Target, minor tail protein: MSQQPLRRYITADGVFWVPVHAGYNGPVAFFQVDDDTEIGQRHWSLNEVLESHGAIDLYDPIVETAKVLVAAAEHTGRELDQSVAEDIAAGLDVLGWKVVKVTEDTPE

Starting nanobody, numbered sequentially along the chain: QVQLVESGGGLVQAGGSLRLSCAASGSDRPIDIMGWYRQAPGKQRDFLAVIAKGGGTLYADSVKGRFTISRDNAKNTAYLQMNSLKVEDTAVYYCAAYQLGVEDYEYWGQGTQVTVSS

A model of the two together, with the target as the first chain:
């Protein structure tokens, strides 16, 4: 009997996916996460996901925080390299800080 | 915490059939995705099939037409019907479960031996 963390994938449009693994070669299919914890009914091939949602990567909250930092810098007219932003995001995590998006449509 | 218990394994002649069960406990709601994998001695664990709580299924090409996954959400139990068994199907069969929540986990059972004799 064992359990281990399940890591989601994320597409360029911000959608989360649960992978189906078949050994070394990465996921053979995906199920869409519709509302943070709701699993879609059908599976998607990698090609279907790429065509409909864009590039897909393993979800890494440090990488996602770094993307927000880059976008924030760009909003102020500055450039921030992604790898530097990832270092900053990792530092924030070690220091116990989190970056969250405030939305009007996210219920508590 | 989710626990998975497989049953239904055993010895069967080639051409025969066998039905595996996987009962999930420790969840007050249906498991999001349940599935079956197998591992023969000296080989990597192979994907066989998954089923989402709403009924959507995916099968490995190697078992399409011979194996059928199903589930009973009221019992939180998944089943694998295996028909036309071959000696090459001899393996330990593992149940897997994926559950989303505050944290996301995958769970694995201890496995049940299936031996197909010629």
């Amino acid at each position: 009997m064992s359990q281990q963390p399940l890591r989601r994938y994320i597409t360029a449009d911000g959608v989360f996916w649960v992978p189906v693994h078949a050994g070394y070669n990465g996921p053979v299919a995906f199920f869409q996460v519709d509302d943070d914890t709701e699993i879609g009914q059908r599976h998607w091939s990698l090609n279907e996901v790429l065509e409909s949602h864009g590039a897909i990567d393993l979800y890494d909250p440090i990488v996602e925080t770094a993307k927000v930092l880059v976008a924030a810098a760009e909003h102020t007219g500055r450039e921030l390299d992604q790898s530097v932003a990832e270092d900053i995001a990792a530092g924030l995590d070690v220091l116990g800080w989190k970056v969250v998006k405030v939305t009007e449509d996210t219920p508590e | 915490q989710v626990q998975l218990v497989e049953s239904g394994g055993g010895l069967v002649q080639a051409g025969g059939s066998l039905r595996l069960s996987c009962a999930a406990s420790g969840s007050d709601r249906p498991i999001d995705i349940m599935g079956w994998y197998r591992q023969a001695p000296g080989k990597q664990r192979d994907f066989l099939a998954v089923i989402a709580k709403g009924g959507g299924t995916l099968y490995a090409d190697s078992v399409k037409g011979r194996f059928t996954i199903s589930r009973d959400n009221a019992k939180n139990t998944a089943y694998l019907q295996m028909n036309s068994l071959k000696v090459e199907d001899t393996a330990v069969y593992y149940c897997a479960a994926y559950q989303l929540g505050v944290e996301d986990y995958e769970y694995w059972g201890q496995g049940t031996q299936v031996t197909v004799s010629s």

All structures here are predictions, and each outcome comes from comparing computed interfaces, not from a measurement.

## Variant 1

G54S+Y107W gives a large predicted loss against the starting design. Originally, the backbone of G54 in CDR2 hydrogen-bonds to target Q41, and Y107 in CDR3 rests against target Q3. The variant has no reliable placement on the target, so its contacts cannot be read. Both replacements add bulk, and either could be responsible.

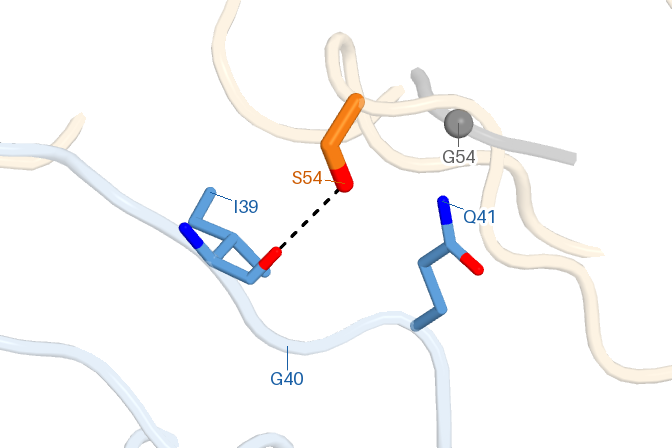
G54S near target I39, G40 and Q41, with the old side chain in gray, the new one in orange and target residues in blue. Here and below, any dashes link polar atoms that lie close in one sampled model; some don't hold up in repeat predictions, and the text doesn't count them.

## Variant 2

G56Q+L100F comes out behind in the prediction. L100 in CDR3 lies among target R8, V18, V33, T37 and I39. Phenylalanine keeps V18 and I39 and reaches L6, but gives up the rest. Position 56 in CDR2 remains marginal to the interface, while binder I33, V50 and L58 lose hydrophobic contacts with target V18, F31 and V20, respectively. That looser fit may explain the loss, though neither replacement is isolated.

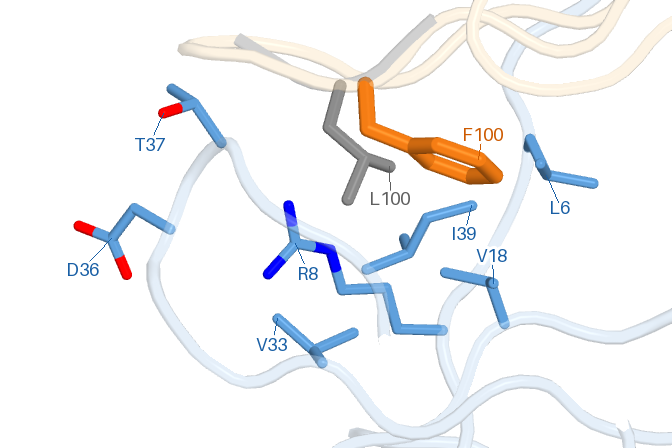
L100F with target L6, R8, V18, V33, T37 and I39.

## Variant 3

With D32F+E106R, the predicted loss is large, and the complex cannot be modelled with confidence. D32 in CDR1 normally touches target I39, while E106 in CDR3 lies along target Q4, hydrogen-bonding through both backbone and side chain. The replacements remove two negative charges and add a positive one, which may suit this acidic target less than its overall charge suggests, since local fit also changes at both sites.

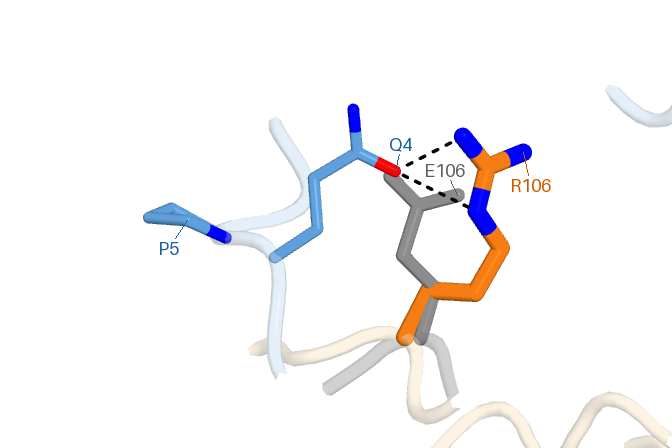
E106R beside target Q4 and P5.

## Variant 4

V50T+L100Y comes out about level in the prediction, so the starting design stays. In CDR2, T50 exchanges valine's contacts with target V20 and F31 for a hydrogen bond to target H43, while binder T57 loses its own bond to H43. Like phenylalanine, Y100 touches target L6, V18 and I39, but it also hydrogen-bonds to the backbone of P19. The new polar contacts may offset the lost packing.

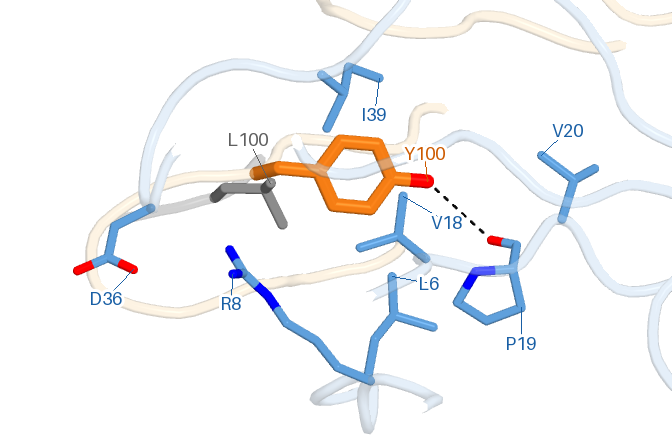
L100Y with target L6, V18, P19 and I39.

## Variant 5

G54A+L58I falls far behind in the prediction and yields no dependable pose. In the starting design, L58 in CDR2 sits against target V20 and H43. Isoleucine is just as hydrophobic but branches closer to the backbone, and alanine restricts the backbone shapes available to binder position 54. Either small change could disturb how CDR2 meets the target.

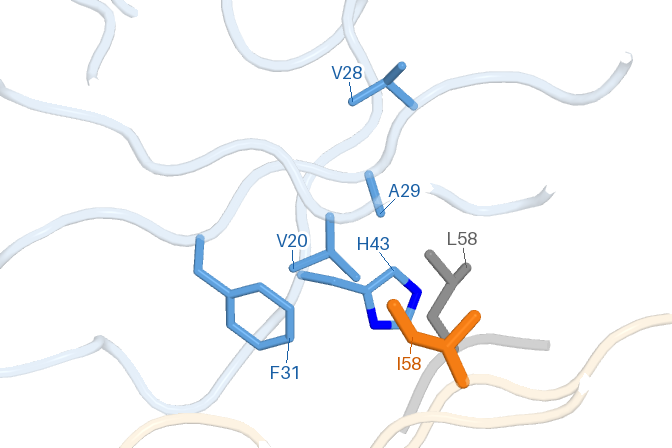
L58I near target V20, V28, F31 and H43.

## Variant 6

I33P+L58Y makes little predicted difference and is not kept. In CDR1, P33 retains isoleucine's contacts with target F31 and I39 but not V18. Y58 stays against target H43 and trades V20 for V28 and A29. In CDR3, Y98 gains target V18 and a hydrogen bond to the P19 backbone, while L100 and Y105 lose some contacts. The interface seems to rearrange without improving.

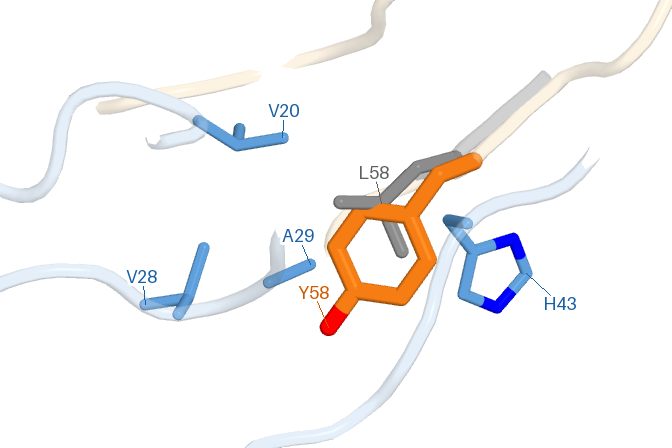
L58Y with target V20, V28, A29 and H43.

## Variant 7

G55F+Y98W brings a predicted gain and becomes the best design so far. Position 55 in CDR2 only grazes target Q41 before and after, and W98 in CDR3 lies against target L6 just as tyrosine did. A larger ring could cover that leucine more fully, but the contacts do not explain the gain or show which replacement provides it. Both are carried forward.

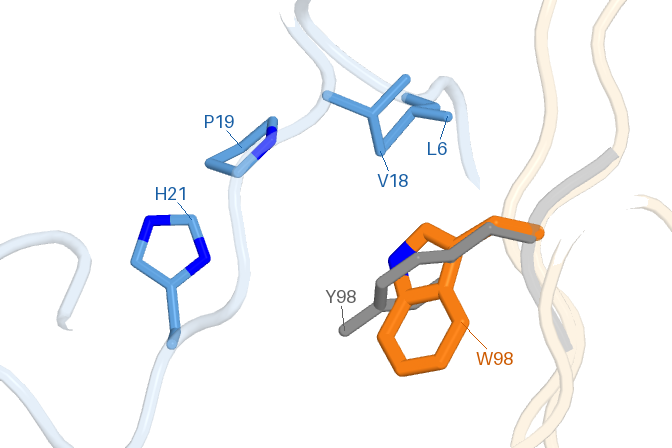
Y98W near target L6, V18, P19 and H21.

## Variant 8

G54T+E106K produces a large predicted loss against the best design so far. T54 touches target Q41 but lacks glycine's backbone hydrogen bond to it. K106 keeps the backbone pairing with target Q4 and loses glutamate's other contacts there. The framework also shifts: binder Y37 moves its hydrogen bond from the target's H21 backbone to that of V20, and binder Q44 leaves target Y24. Both a side chain at 54 and a positive charge at 106 have appeared in earlier losses, so either is suspect.

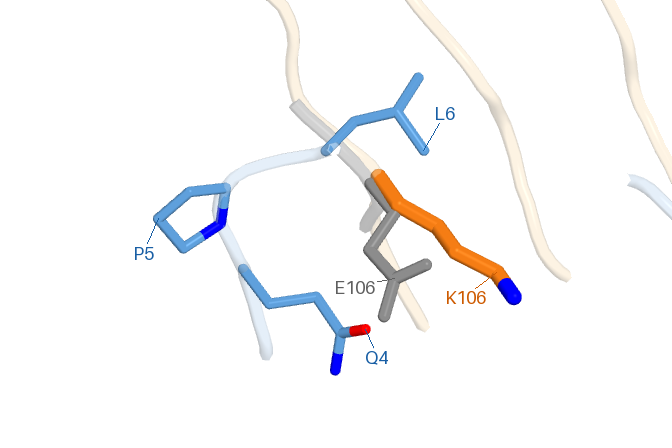
E106K beside target Q4, P5 and L6.

## Variant 9

For L58I+Y105S, the prediction is a large loss, with no trustworthy binding pose. Y105 in CDR3 normally spreads across the target strand formed by Q3, Q4 and P5, a surface that serine is too small to cover. However, L58I also accompanied an unresolved pose in variant 5, so the tyrosine's removal need not be the cause.

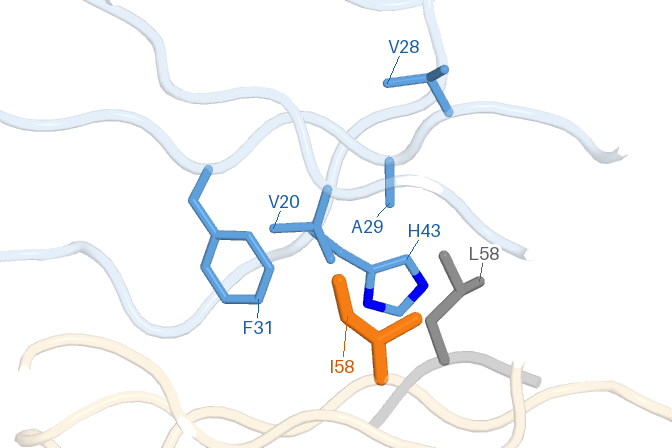
L58I near target V20, V28, A29, F31 and H43.

## Variant 10

T57A+L58F comes out far behind in the prediction. In CDR2, A57 loses threonine's backbone hydrogen bond to target H43 and only brushes that residue. F58 keeps H43 but moves from target V20 to V28, and binder L100 loses target R8. Tyrosine at 58 made a similar move in variant 6 without an overall loss. That casts some suspicion on T57A, although the rings and accompanying replacements differ.

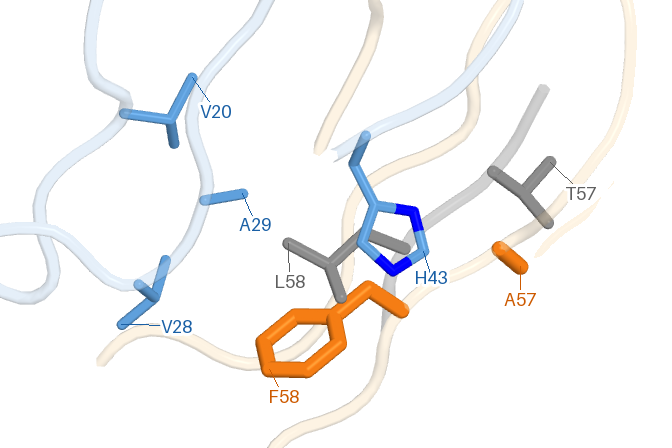
T57A+L58F with target V20, V28, A29 and H43.

## Variant 11

A large predicted loss follows L58D+L100W, and the nanobody finds no convincing position on the target. Aspartate puts a charge where binder L58 met the hydrophobic target V20. Tryptophan is much larger than the leucine that fitted among target V18, V33 and I39. Charge burial and crowding are both plausible explanations.

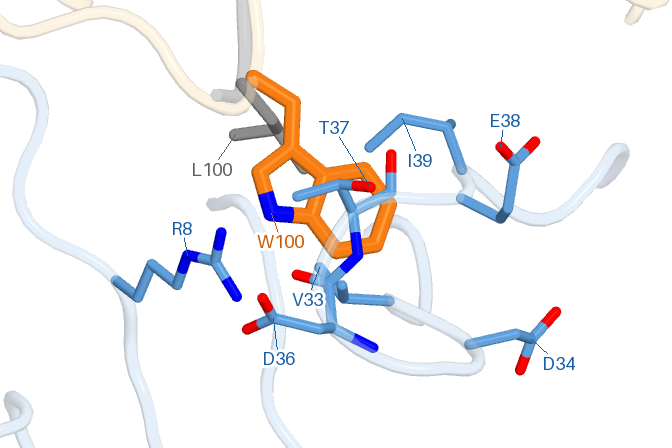
L100W laid onto the earlier design's pose, near target R8, V33, T37 and I39.

## Variant 12

D32W+Y105H also lands far behind in the prediction, leaving the complex unresolved. Tryptophan introduces a bulky ring where binder D32 touched target I39, and histidine offers less surface than Y105 to target Q3, Q4 and P5. With variants 3 and 9, this suggests that position 32 has little room for aromatics, that 105 needs its tyrosine, or both.

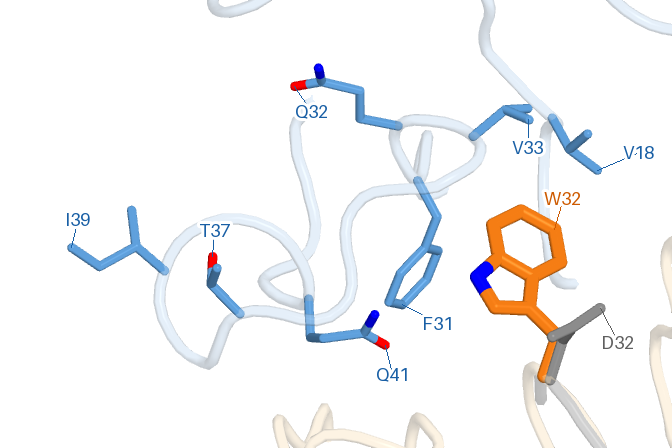
D32W near target F31, V33, T37, I39 and Q41.

## Variant 13

D32N+E106I comes out ahead in the prediction and becomes the best design so far, retaining G55F+Y98W. N32 still touches target I39 and adds a hydrogen bond to the T37 backbone. Asparagine is about the size of aspartate, but its amide can donate a hydrogen bond. I106 gives up glutamate's side-chain bond to target Q4, keeps the backbone pairing and packing there, and adds a hydrophobic contact with target L6.

Binder W98 also gains target V18 and a bond to the P19 backbone, and binder Q1 bonds to target Q3. Meanwhile, binder V50 and L58 lose target V20, and L100 loses I39. Both replacements make chemical sense, but their contributions cannot be separated.

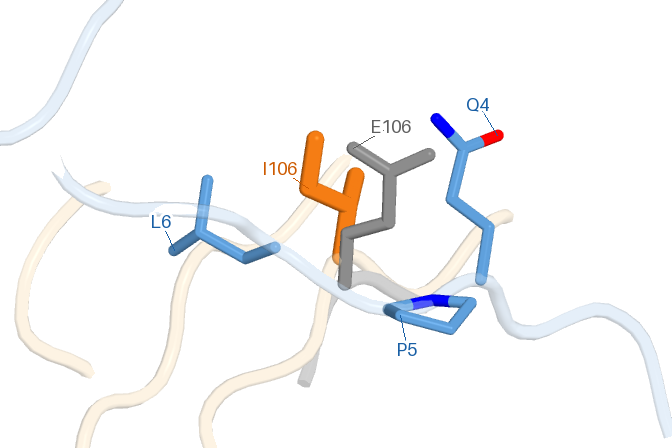
E106I beside target Q4, P5 and L6.

## Variant 14

G54N+D104I results in a large predicted loss. D104 in CDR3 pairs its backbone with target L6 and forms a salt bridge with target R8. Isoleucine keeps the pairing and touches both residues but cannot match the arginine's charge. N54 lies against target Q41, which glycine by now only skims. Binder W98 also loses target L6 and V18, and I106 loses its packing against Q4. The missing salt bridge is a likely cost, though replacing G54 may contribute.

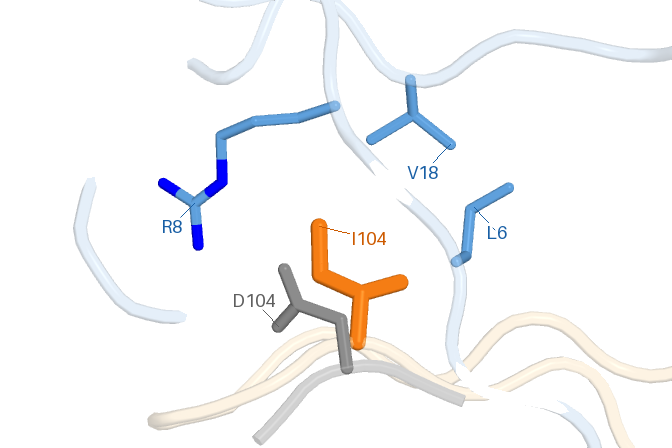
D104I with target L6, R8 and V18.

## Variant 15

R29P+L100P trails far behind in the prediction and has no credible pose. R29 in CDR1 makes only a glancing contact with target T37, whereas L100 now sits against target V18, V33 and T37. Proline constrains the backbone and removes its hydrogen-bond donor, so either loop could be distorted. At 100, it also sacrifices leucine's reach.

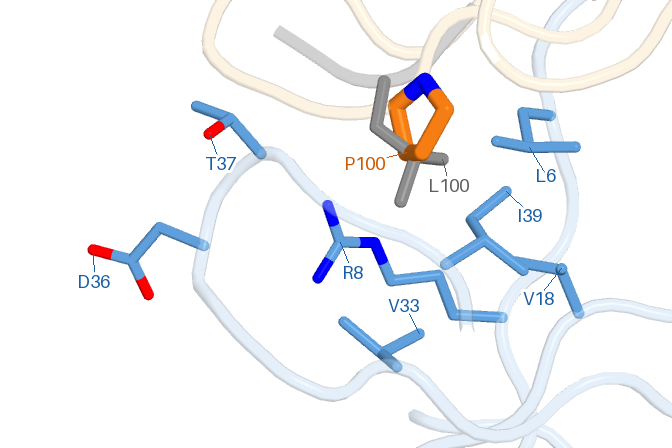
L100P near target V18, V33, T37 and I39.

## Variant 16

F55G+W98Y, which reverses variant 7, is roughly even with the best design so far in the prediction. Binder position 55 still hardly meets target Q41. Y98 keeps target L6 and V20 but lacks tryptophan's V18 contact and P19 backbone bond, while binder V50 regains target V20. The earlier advantage therefore appears to depend on context and is not evident with N32 and I106 present. F55 and W98 stay.

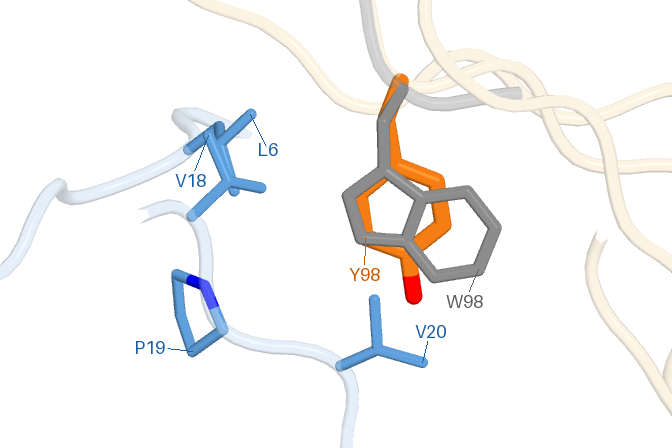
W98Y with target L6, V18, P19 and V20.

## Variant 17

A52T+I106T gives neither a clear predicted gain nor a loss and is set aside. In CDR2, T52 adds target I39 to alanine's contacts with F31 and Q41. T106 preserves the backbone pairing with target Q4 but loses the packing against Q4 and L6, and binder W108 loses a hydrogen bond to Q4. The changes may cancel, or both sites may simply tolerate a small branched side chain.

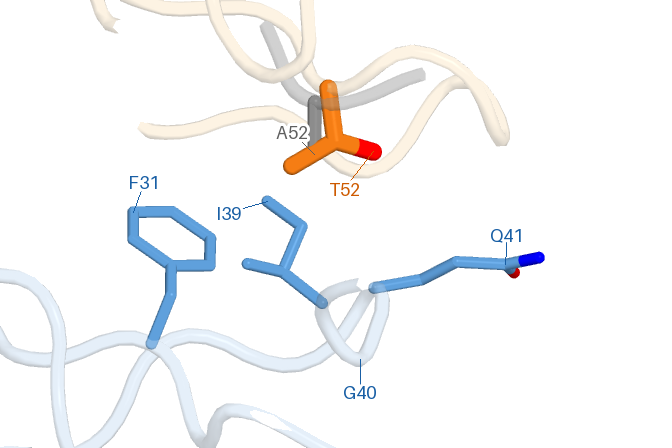
A52T with target F31, I39 and Q41.

## Variant 18

The prediction puts V50P+K53R behind. In CDR2, P50 touches target F31 as valine did, but R53 has no consistent target contact, whereas K53 formed a salt bridge with target E38. Keeping the charge does not preserve the pairing here. In the framework, F47 slips from target V20 and A22 to H21, and Y37 moves its hydrogen bond from target H21 to V20. The lost bridge and the framework shift could each contribute.

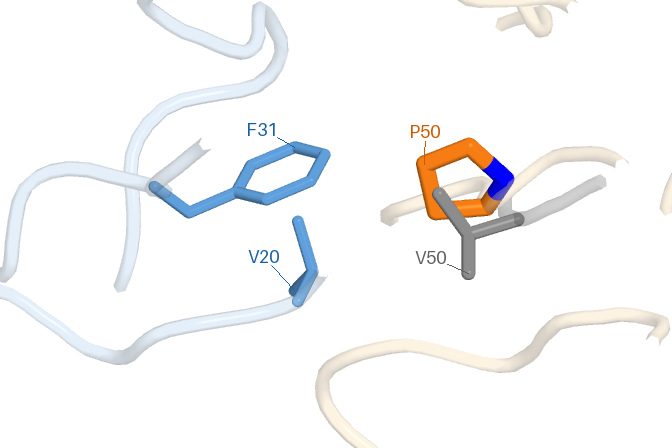
V50P near target V20 and F31.

## Variant 19

R29T+D104M leads to a large predicted loss. Binder position 29 goes from a faint contact with target T37 to no steady contact. M104 keeps the backbone pairing with target L6 and touches L6, R7, R8 and V18, but the salt bridge to R8 is gone. Binder Q1 also loses its bond to target Q3, and I106 its packing against Q4. As in variant 14, a hydrophobic side chain seems a poor substitute for the charge pair, although neither variant isolates it.

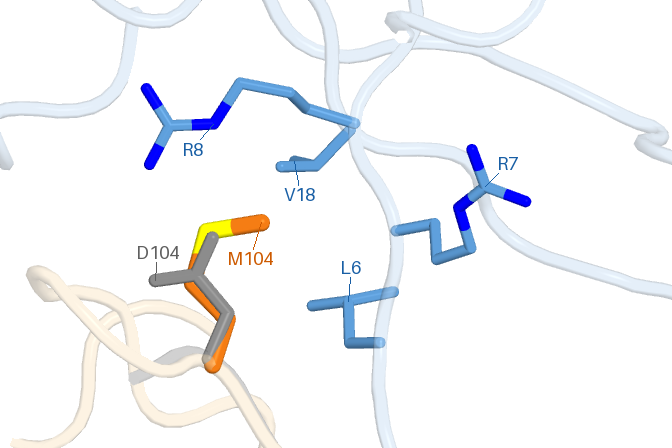
D104M with target L6, R7, R8 and V18.

## What the target favors

The best design overall is variant 13, carrying D32N+G55F+Y98W+E106I. It comes out far ahead of the start in the prediction, with moderate confidence in its modelled interface.

Final sequence: QVQLVESGGGLVQAGGSLRLSCAASGSDRPINIMGWYRQAPGKQRDFLAVIAKGFGTLYADSVKGRFTISRDNAKNTAYLQMNSLKVEDTAVYYCAAWQLGVEDYIYWGQGTQVTVSS

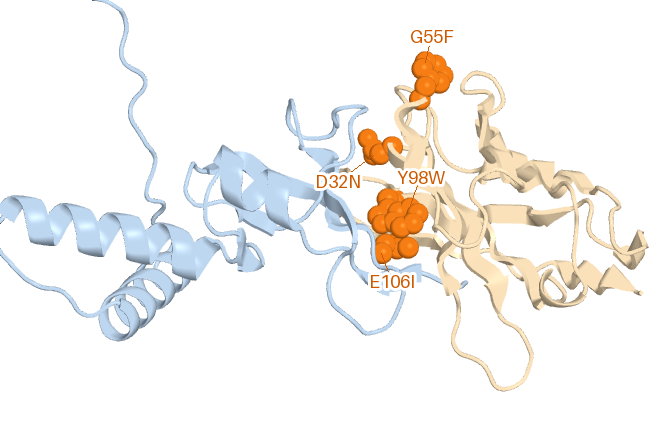
The final complex, with the target in pale blue, the binder in pale orange and the side chains that differ from the start as orange spheres.

The predictions favor a binder that runs along the target's N-terminal segment, with backbone hydrogen bonds from binder D104, I106 and W108 to target L6, Q4 and S2. They favor an acidic side chain at binder 104 opposite target R8, tyrosine at 105 across target Q3 to P5, and an uncharged branched residue at 106, where isoleucine reaches L6.

The target's hydrophobic patch around L6, V18, V20, F31, V33 and I39 is covered by binder I33, F47, V50, A52, an aromatic at 98 and leucine at 100. Polar contacts surround it: binder N32 with the target's T37 backbone, K53 with target E38, Y37 with the target's H21 backbone, and the backbones of G56 and T57 with target Q41 and H43. Glycine at 54, threonine at 57 and leucine at 58 are the safest choices in CDR2, while the value of F55 is uncertain.

Because replacements came in pairs, the cautions rest on patterns and not on isolated effects. The predictions disfavor replacing binder G54 or D104, large aromatics at 32, positive charge at 106, smaller residues at 105, isoleucine or aspartate at 58, and tryptophan or proline at 100.